The target was the bacterial large ribosomal subunit protein uL24.

Target sequence: MYKRVKIRKGDTVKVIAGGNKGKTGTVMQVLRKDDRVLVENVNMVTKHVKPSPANPQGGIEKKEAPIHISNVMVVDASGNATRIGRRRGDDGKLVRYSKKSDQSLN

Starting nanobody, numbered sequentially rather than by an antibody scheme: EVQLVESGGGLVQAGGSLRLSCAASGSISDNSFMGWYRQAPGKQRVVVASIHGSGRIYYSNSVKGRFTISRDNAKNTVYLQMNSLKPEDTAVYYCWLLNRDFLSYWGQGTQVTVSS

The two are predicted to dock like this:
């Protein structure tokens, strides 16, 4: 049984715990099964790429490592780090909103 | 550090237009918000509009359809085109920046006065 993850690709999030605490970034991907997200330019790790026919030298790449959703909060349009609620919009579909500012989210 | 320089405020008659500009000094990530707040006398400072470096835009309900925010990332400048101005829009307008480290920066404010 999977939890409903309220964070979506394209959200701005603030990291609230760990070595990246205080950083913000745009969510690149939501890893639903692991309750984790990839956040652009946040939680960067060094990957050593082995030499291959396509990349004979190999090298060093930096890429985002996953962050657990409990360690981030969504940033609303007023700049608040906030918890997210859900409510019926004008068209009857569920929309997310900032609990801090009552702003609708995409 | 970042400094925000506002321009474009003034006195205008109801139904008129003004364009606010705010230039940010220093290095600004596209992973940031820029925007405008306003504070009328005796009231709290409230968000008017914001724009993320990715292009995501927010307008408060009181200005939607009348105001347009835009951002020039190459110039680190945010603009607010204010059309169909009403006396209720009278306030000090503040440029706002939220950087990638969750730090807010504010301009000194520019007065906008809309006469009937």
């Amino acid at each position: 049984m999977y939890k409903r993850v309220k964070i979506r690709k394209g959200d701005t999030v603030k990291v609230i715990a760990g070595g990246n605490k205080g950083k913000t970034g745009t969510v690149m991907q939501v890893l639903r099964k692991d309750d984790r997200v990839l956040v652009e330019n946040v939680n960067m790790v060094t990957k050593h790429v082995k030499p291959s026919p396509a990349n004979p030298q190999g090298g060093i790449e930096k890429k985002e490592a996953p962050i657990h959703i409990s360690n981030v909060m969504v940033v609303d349009a007023s700049g608040n780090a906030t918890r997210i609620g859900r409510r019926r919009g004008d068209d009857g579909k569920l929309v997310r909103y900032s609990k801090k500012s009552d702003q609708s989210l995409n | 550090e970042v400094q925000l320089v506002e321009s474009g405020g003034g006195l205008v008659q109801a139904g008129g237009s003004l364009r606010l500009s705010c230039a940010a000094s220093g290095s600004i990530s596209d992973n940031s918000f820029m925007g405008w707040y306003r504070q009328a006398p005796g009231k709290q400072r409230v968000v008017v509009a914001s724009i993320h470096g990715s292009g995501r835009i927010y307008y408060s309900n009181s200005v939607k359809g009348r105001f347009t925010i835009s951002r020039d990332n190459a110039k680190n400048t945010v603009y607010l085109q204010m059309n169909s101005l009403k006396p209720e829009d009278t306030a000090v307008y503040y440029c706002w920046l939220l950087n990638r480290d969750f730090l807010s920066y504010w301009g000194q404010g520019t007065q906008v006065t809309v006469s009937s």

All structures and changes in binding described here were predicted, not measured.

The first variant combined S50Y and R56Y in CDR2, and predicted affinity decreased sharply. In the starting design, Ser50 hydrogen-bonded to the backbone of target Ala77, while Arg56 bonded to that of target Gly10 and lay near the like-charged target Arg96. The variant could not be placed reliably, so any relief of charge repulsion was apparently outweighed.

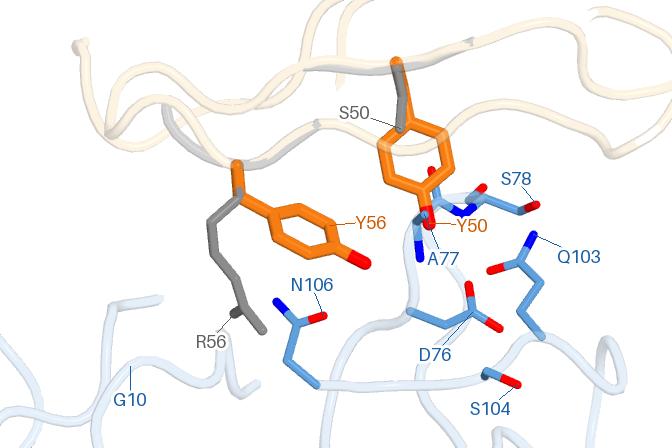
R56Y and S50Y overlaid on the earlier pose near target Gly10 and Ala77, with old side chains gray, new ones orange and target residues blue. Here and below, any dashes link polar atoms that lie close in one sampled model; the text counts only contacts that most of the models share.

Pairing N31T in CDR1 with W96Y in CDR3 was strongly disfavored by the calculation. The binder's Asn31 had bonded to the backbone of target Thr24 and rested against Gly25, and its Trp96 had covered target Ser78 and Gly79. No dependable pose emerged. Threonine's shorter reach or tyrosine's smaller ring could have been responsible.

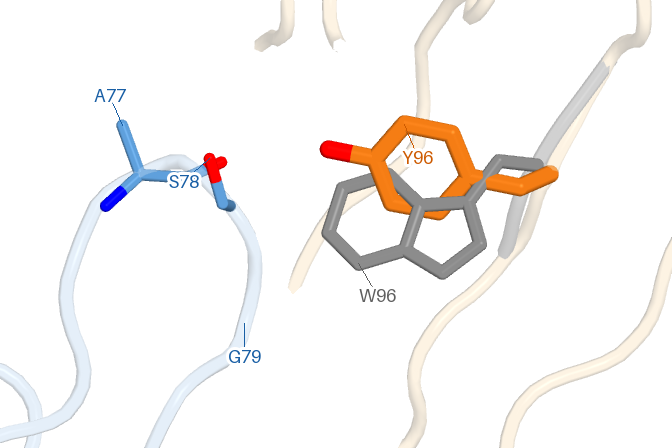
W96Y on the earlier pose, beside target Ser78 and Gly79.

S50Y alone was predicted to be very harmful, leaving the binding arrangement uncertain. This mutation was therefore enough for a loss like that in the first variant. A small serine can bring its hydroxyl right up to the backbone of target Ala77, whereas tyrosine probably needed more room than the site offered.

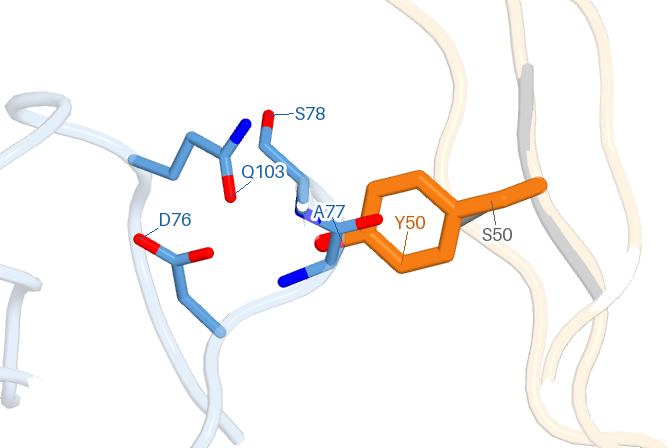
S50Y on the earlier pose, near target Ala77 and Ser78.

With R56N and R100G, the modelled interaction became much weaker. Besides Arg56's bond to target Gly10, the mutations put at risk a bond from Arg100, in CDR3, to the backbone of target Asn41. Arg100 also held target Thr24 through its own main chain, which glycine could in principle still do. Without a trustworthy pose, the effects could not be separated.

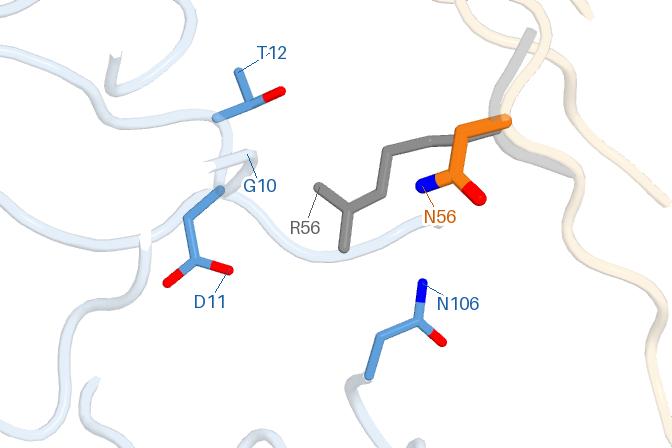
R56N on the earlier pose, near target Gly10 and Asp11.

Next came S50N with N99S, and predicted affinity fell steeply, with no well-defined complex. The binder's Asn99 had only grazed target Thr24, so suspicion fell more on position 50. Asparagine can donate hydrogen bonds, but may have been too long to reproduce serine's bond to target Ala77.

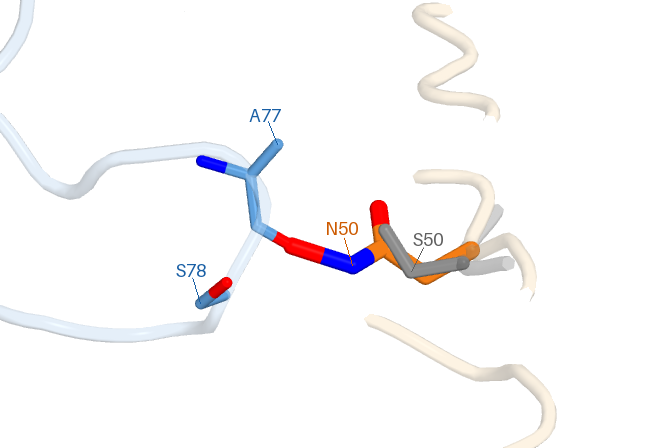
S50N beside target Ala77 and Ser78.

The calculation heavily disfavored Y58F together with L98H. Tyr58, in CDR2, had leaned on target Ala77 and Gln103, and Leu98, in CDR3, on target Gly79. Phenylalanine kept the ring but lost the hydroxyl, while histidine put a polar group into a nonpolar contact. The pose was too uncertain to show which mattered.

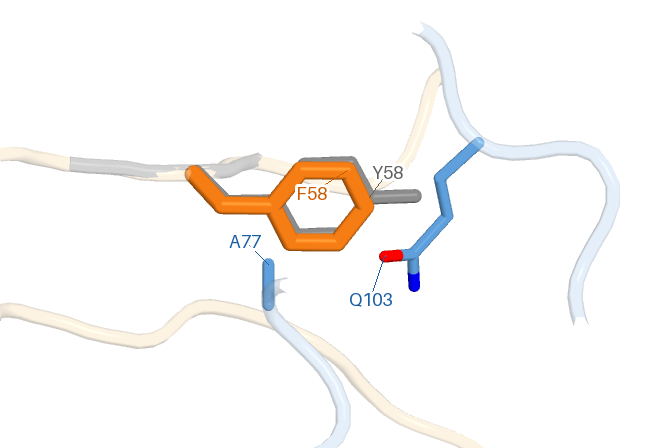
Y58F on the earlier pose, next to target Ala77 and Gln103.

Introducing F33S and D101S made the modelled interaction far weaker. In CDR1, Phe33 had lain against target Thr12 and Val75, and in CDR3, Asp101 had formed a salt bridge with target Lys23. Serine offers neither a broad hydrophobic face nor a charge, which plausibly explained why no convincing pose remained.

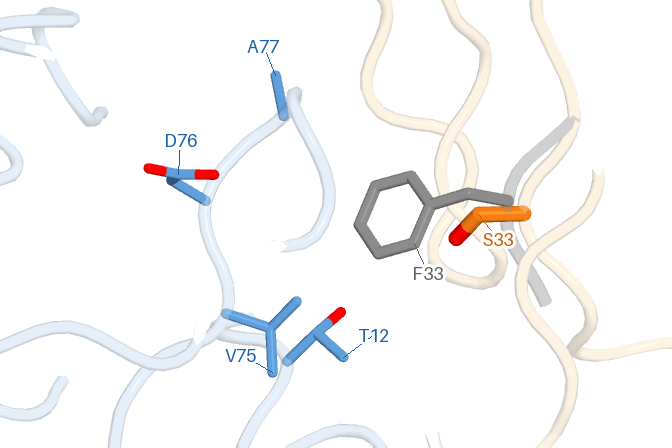
F33S on the earlier pose, near target Thr12 and Val75.

When H52F was combined with R100G, predicted affinity increased. His52, in CDR2, had only brushed target Thr12 and Thr26, whereas Phe52 settled against target Asp76 and Ala77. Gly100 gave up the bond to target Asn41 but kept the main-chain bonds to Thr24, which need no side chain. Nearby, the binder's Ser54 gained a bond to the backbone of target Gly10 as Arg56 switched to that of Lys9, while Phe102 lost touch with target Gly79. Better packing by the new ring was a plausible cause, though neither mutation was tested alone. This variant became the working design.

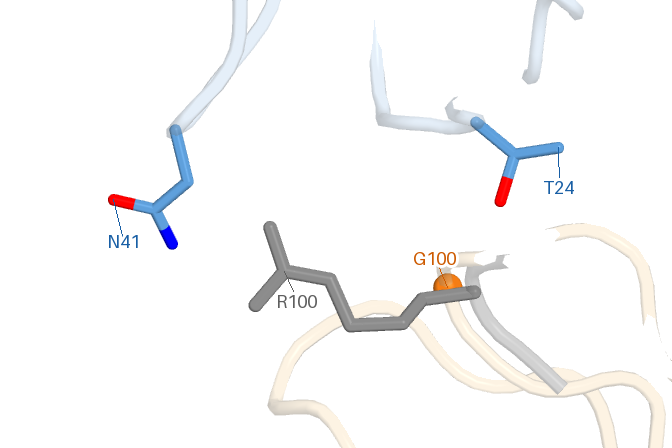
R100G with target Thr24 and Asn41.

On that background, F33R with Y58D was predicted to be severely harmful. Charged groups replaced the rings that had covered target Thr12 and Val75, and Ala77 and Gln103, respectively. The complex was no longer reliably modelled, perhaps because burying charge against these uncharged residues is costly.

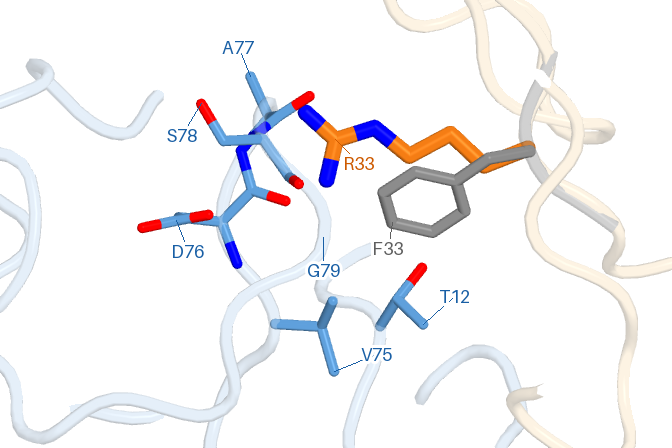
F33R on the earlier pose, near target Thr12, Val75 and Ala77.

A variant carrying Y58H and F102H showed a large decrease in predicted affinity. Tyr58 had rested on target Ala77 and Gln103, and Phe102, in CDR3, had spread across target Lys14, Thr24, Val75 and Ala81. Histidine's smaller, more polar ring may have suited one or both patches poorly, but the uncertain pose left this open.

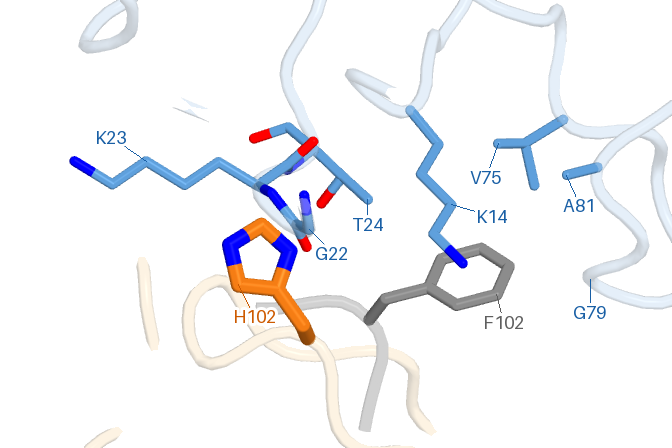
F102H on the earlier pose, among target Lys14, Thr24, Val75 and Ala81.

R56G plus G100L was strongly disfavored and yielded no credible pose. In the working design, Arg56 bonded to the backbones of target Lys9 and Asn106, lay against Gly10 and formed a salt bridge with Asp11. Glycine could supply none of those side-chain interactions. Leucine might also have disturbed the main-chain bonds from position 100 to target Thr24.

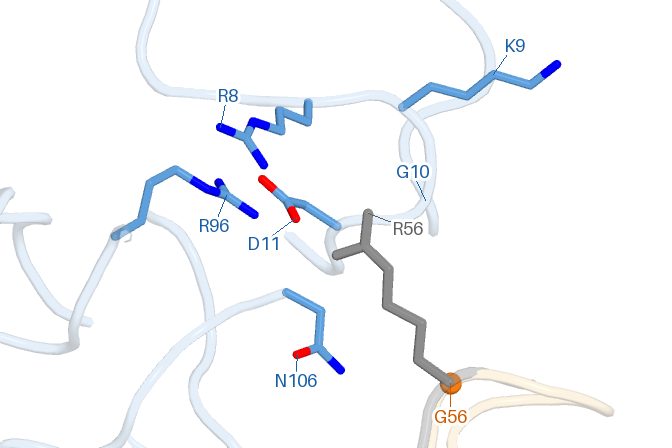
R56G on the earlier pose, near target Lys9, Asp11 and Asn106.

The single mutation F33Y weakened the modelled interaction greatly. It added only a hydroxyl to the ring lying on target Thr12 and Val75, yet the nanobody's placement became doubtful. The site probably had no room or bonding partner for that group, consistent with the losses in variants carrying serine or arginine there.

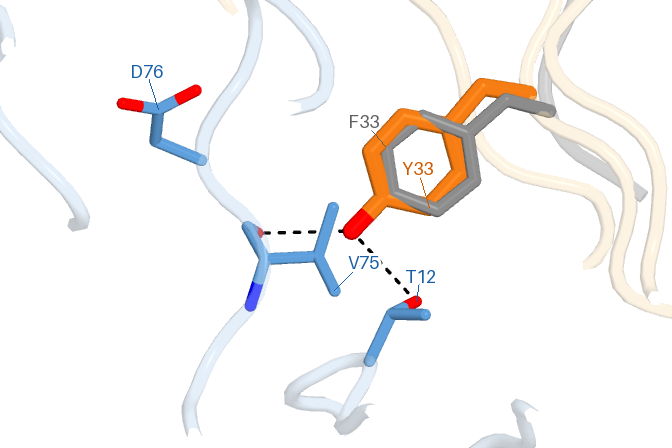
F33Y beside target Thr12 and Val75.

For Y58R with L98I, the calculation indicated a large loss of affinity and no settled pose. A flexible, charged chain replaced the binder's ring on target Ala77 and Gln103, and isoleucine moved the branch point of the side chain touching target Gly79. Either could have spoiled the fit.

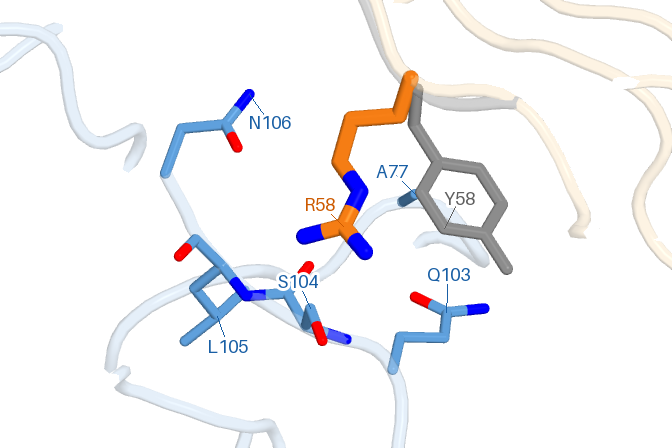
Y58R on the earlier pose, near target Ala77 and Gln103.

R56D on its own was predicted to be highly harmful, and the pose became unreliable. An acid might have seemed a good match for the nearby target Arg96. However, aspartate could not replace arginine's donated bonds to the target backbone, and it would likely repel the former salt-bridge partner, target Asp11.

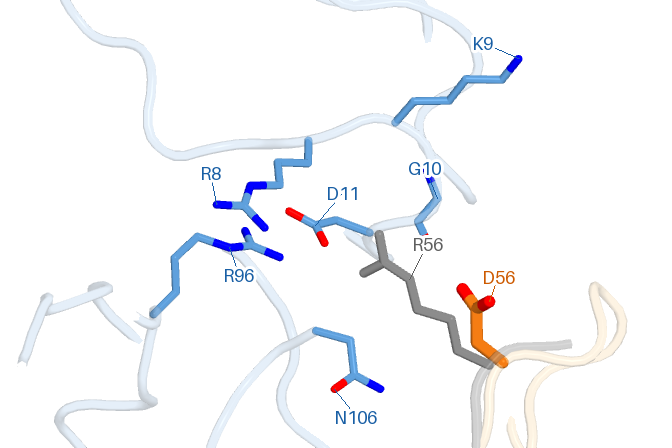
R56D on the earlier pose, with target Asp11 and Arg96.

R56S also lowered predicted affinity greatly, leaving no clear binding arrangement. Because serine is neutral, repulsion from target Asp11 could not explain this loss. Taken together, the substitutions at position 56 suggested that arginine's reach, charge and hydrogen bonding were worth more than the cost of sitting near target Arg96.

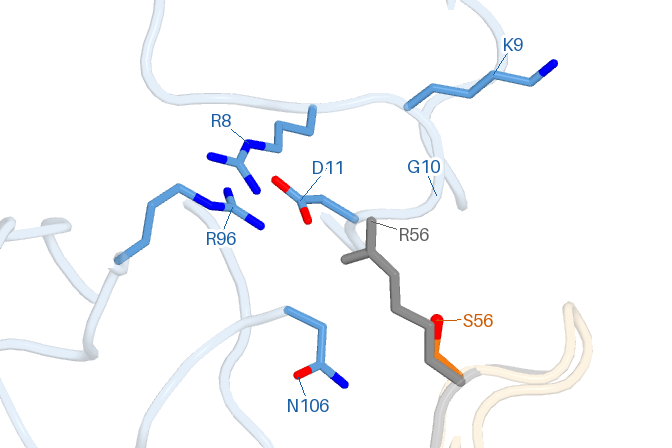
R56S on the earlier pose, near target Lys9, Asp11 and Arg96.

With F102G, the modelled interaction got stronger. The ring's contacts with target Lys14, Thr24, Val75 and Ala81 gave way to a glancing approach to Gly22 and Thr24. Elsewhere, the binder's Phe33 and Ser50 gained packing against target Ala77, Arg56 traded its bonds to target Lys9 and Asn106 for one to the backbone of Leu105, and Asn31 left target Gly25. The nanobody may have resettled slightly, but the contacts did not clearly explain the gain. The mutation was carried into the working design.

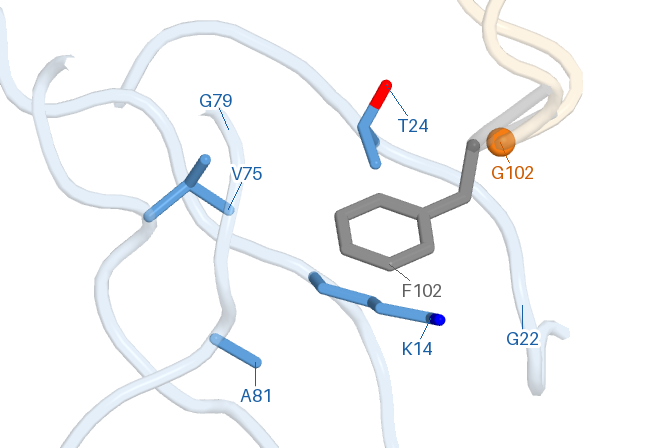
F102G near target Gly22, Thr24 and Val75.

G100N together with G102F, which restored the ring, was favored over that glycine-containing design. Asn100 kept the backbone-to-backbone bond with target Thr24, and Phe102 lay against target Lys14 and Val75. The binder's Asp101 regained its salt bridge with target Lys23, while Asn99 lost a main-chain bond to target Thr24. Since removing the ring had also helped, its value may have depended on the surrounding loop, which asparagine could have steadied. Both mutations were kept in the working design.

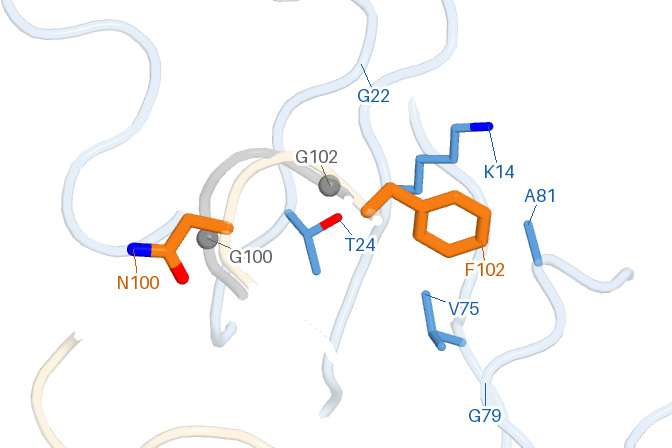
G102F and G100N with target Lys14, Thr24 and Val75.

Predicted affinity dropped far with S50P and L98A, and no secure pose was found. Ser50 had both bonded to and nestled against target Ala77, while Leu98 by then only skimmed target Thr24, Val75 and Gly79. Proline lacks the hydroxyl and can distort a strand, making it the likelier cause, although the smaller alanine may have contributed.

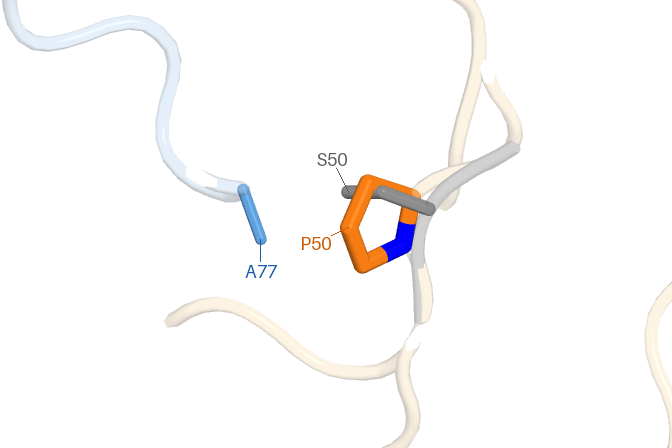
S50P on the earlier pose, beside target Ala77.

Y58N combined with F102L was predicted to be very harmful. It removed the rings resting on target Ala77 and Gln103 and on Lys14 and Val75, and the complex could not be modelled with confidence. Every variant altering Tyr58 had fared badly, but each carried another mutation, so its importance remained an inference.

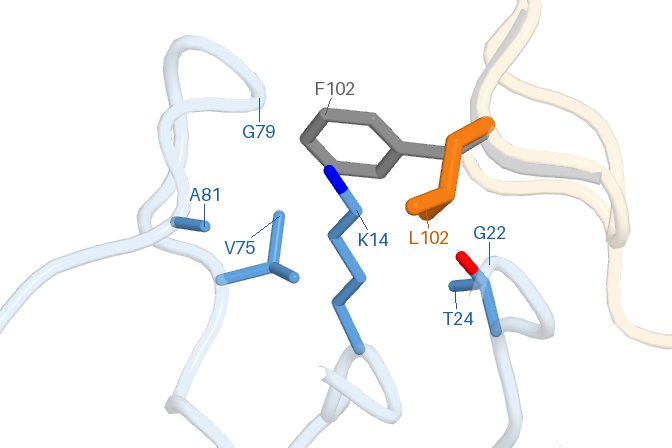
F102L on the earlier pose, near target Lys14 and Val75.

The best design overall came from the G100N and G102F variant. It differed from the start only by H52F and R100N, had a confidently modelled interface, and was predicted to bind far more strongly.

Final sequence: EVQLVESGGGLVQAGGSLRLSCAASGSISDNSFMGWYRQAPGKQRVVVASIFGSGRIYYSNSVKGRFTISRDNAKNTVYLQMNSLKPEDTAVYYCWLLNNDFLSYWGQGTQVTVSS

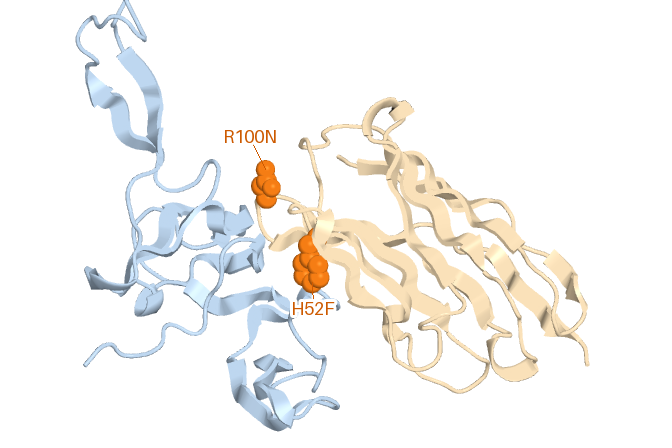
The final complex, with the target pale blue, the binder pale orange and side chains differing from the start as orange spheres.

Against this target, the predictions favored close packing around the target stretch from Val75 to Gly79. The binder covered it with the aromatic Phe33, Phe52, Tyr58 and Trp96, while the hydroxyls of Ser50 and framework Tyr37 bonded to the backbones of target Ala77 and Ser78. Single mutations supported a small serine at position 50 and a ring without a hydroxyl at 33.

Around that core, the calculation favored a long, positive arginine at binder position 56, reaching target Asp11 and the Lys9 backbone, with Ser54 bonding to target Gly10. In CDR3, the best design placed the main chain of Asn100 against target Thr24 and the acidic Asp101 opposite target Lys23. Position 102 could be phenylalanine or glycine, depending on context.

The predictions argued against bulk at position 50, polar groups at 33, and shortening Arg56 or reversing its charge, despite the neighboring target arginine. Replacing Tyr58, Trp96 or Leu98 also looked unpromising, though that evidence came only from paired mutations.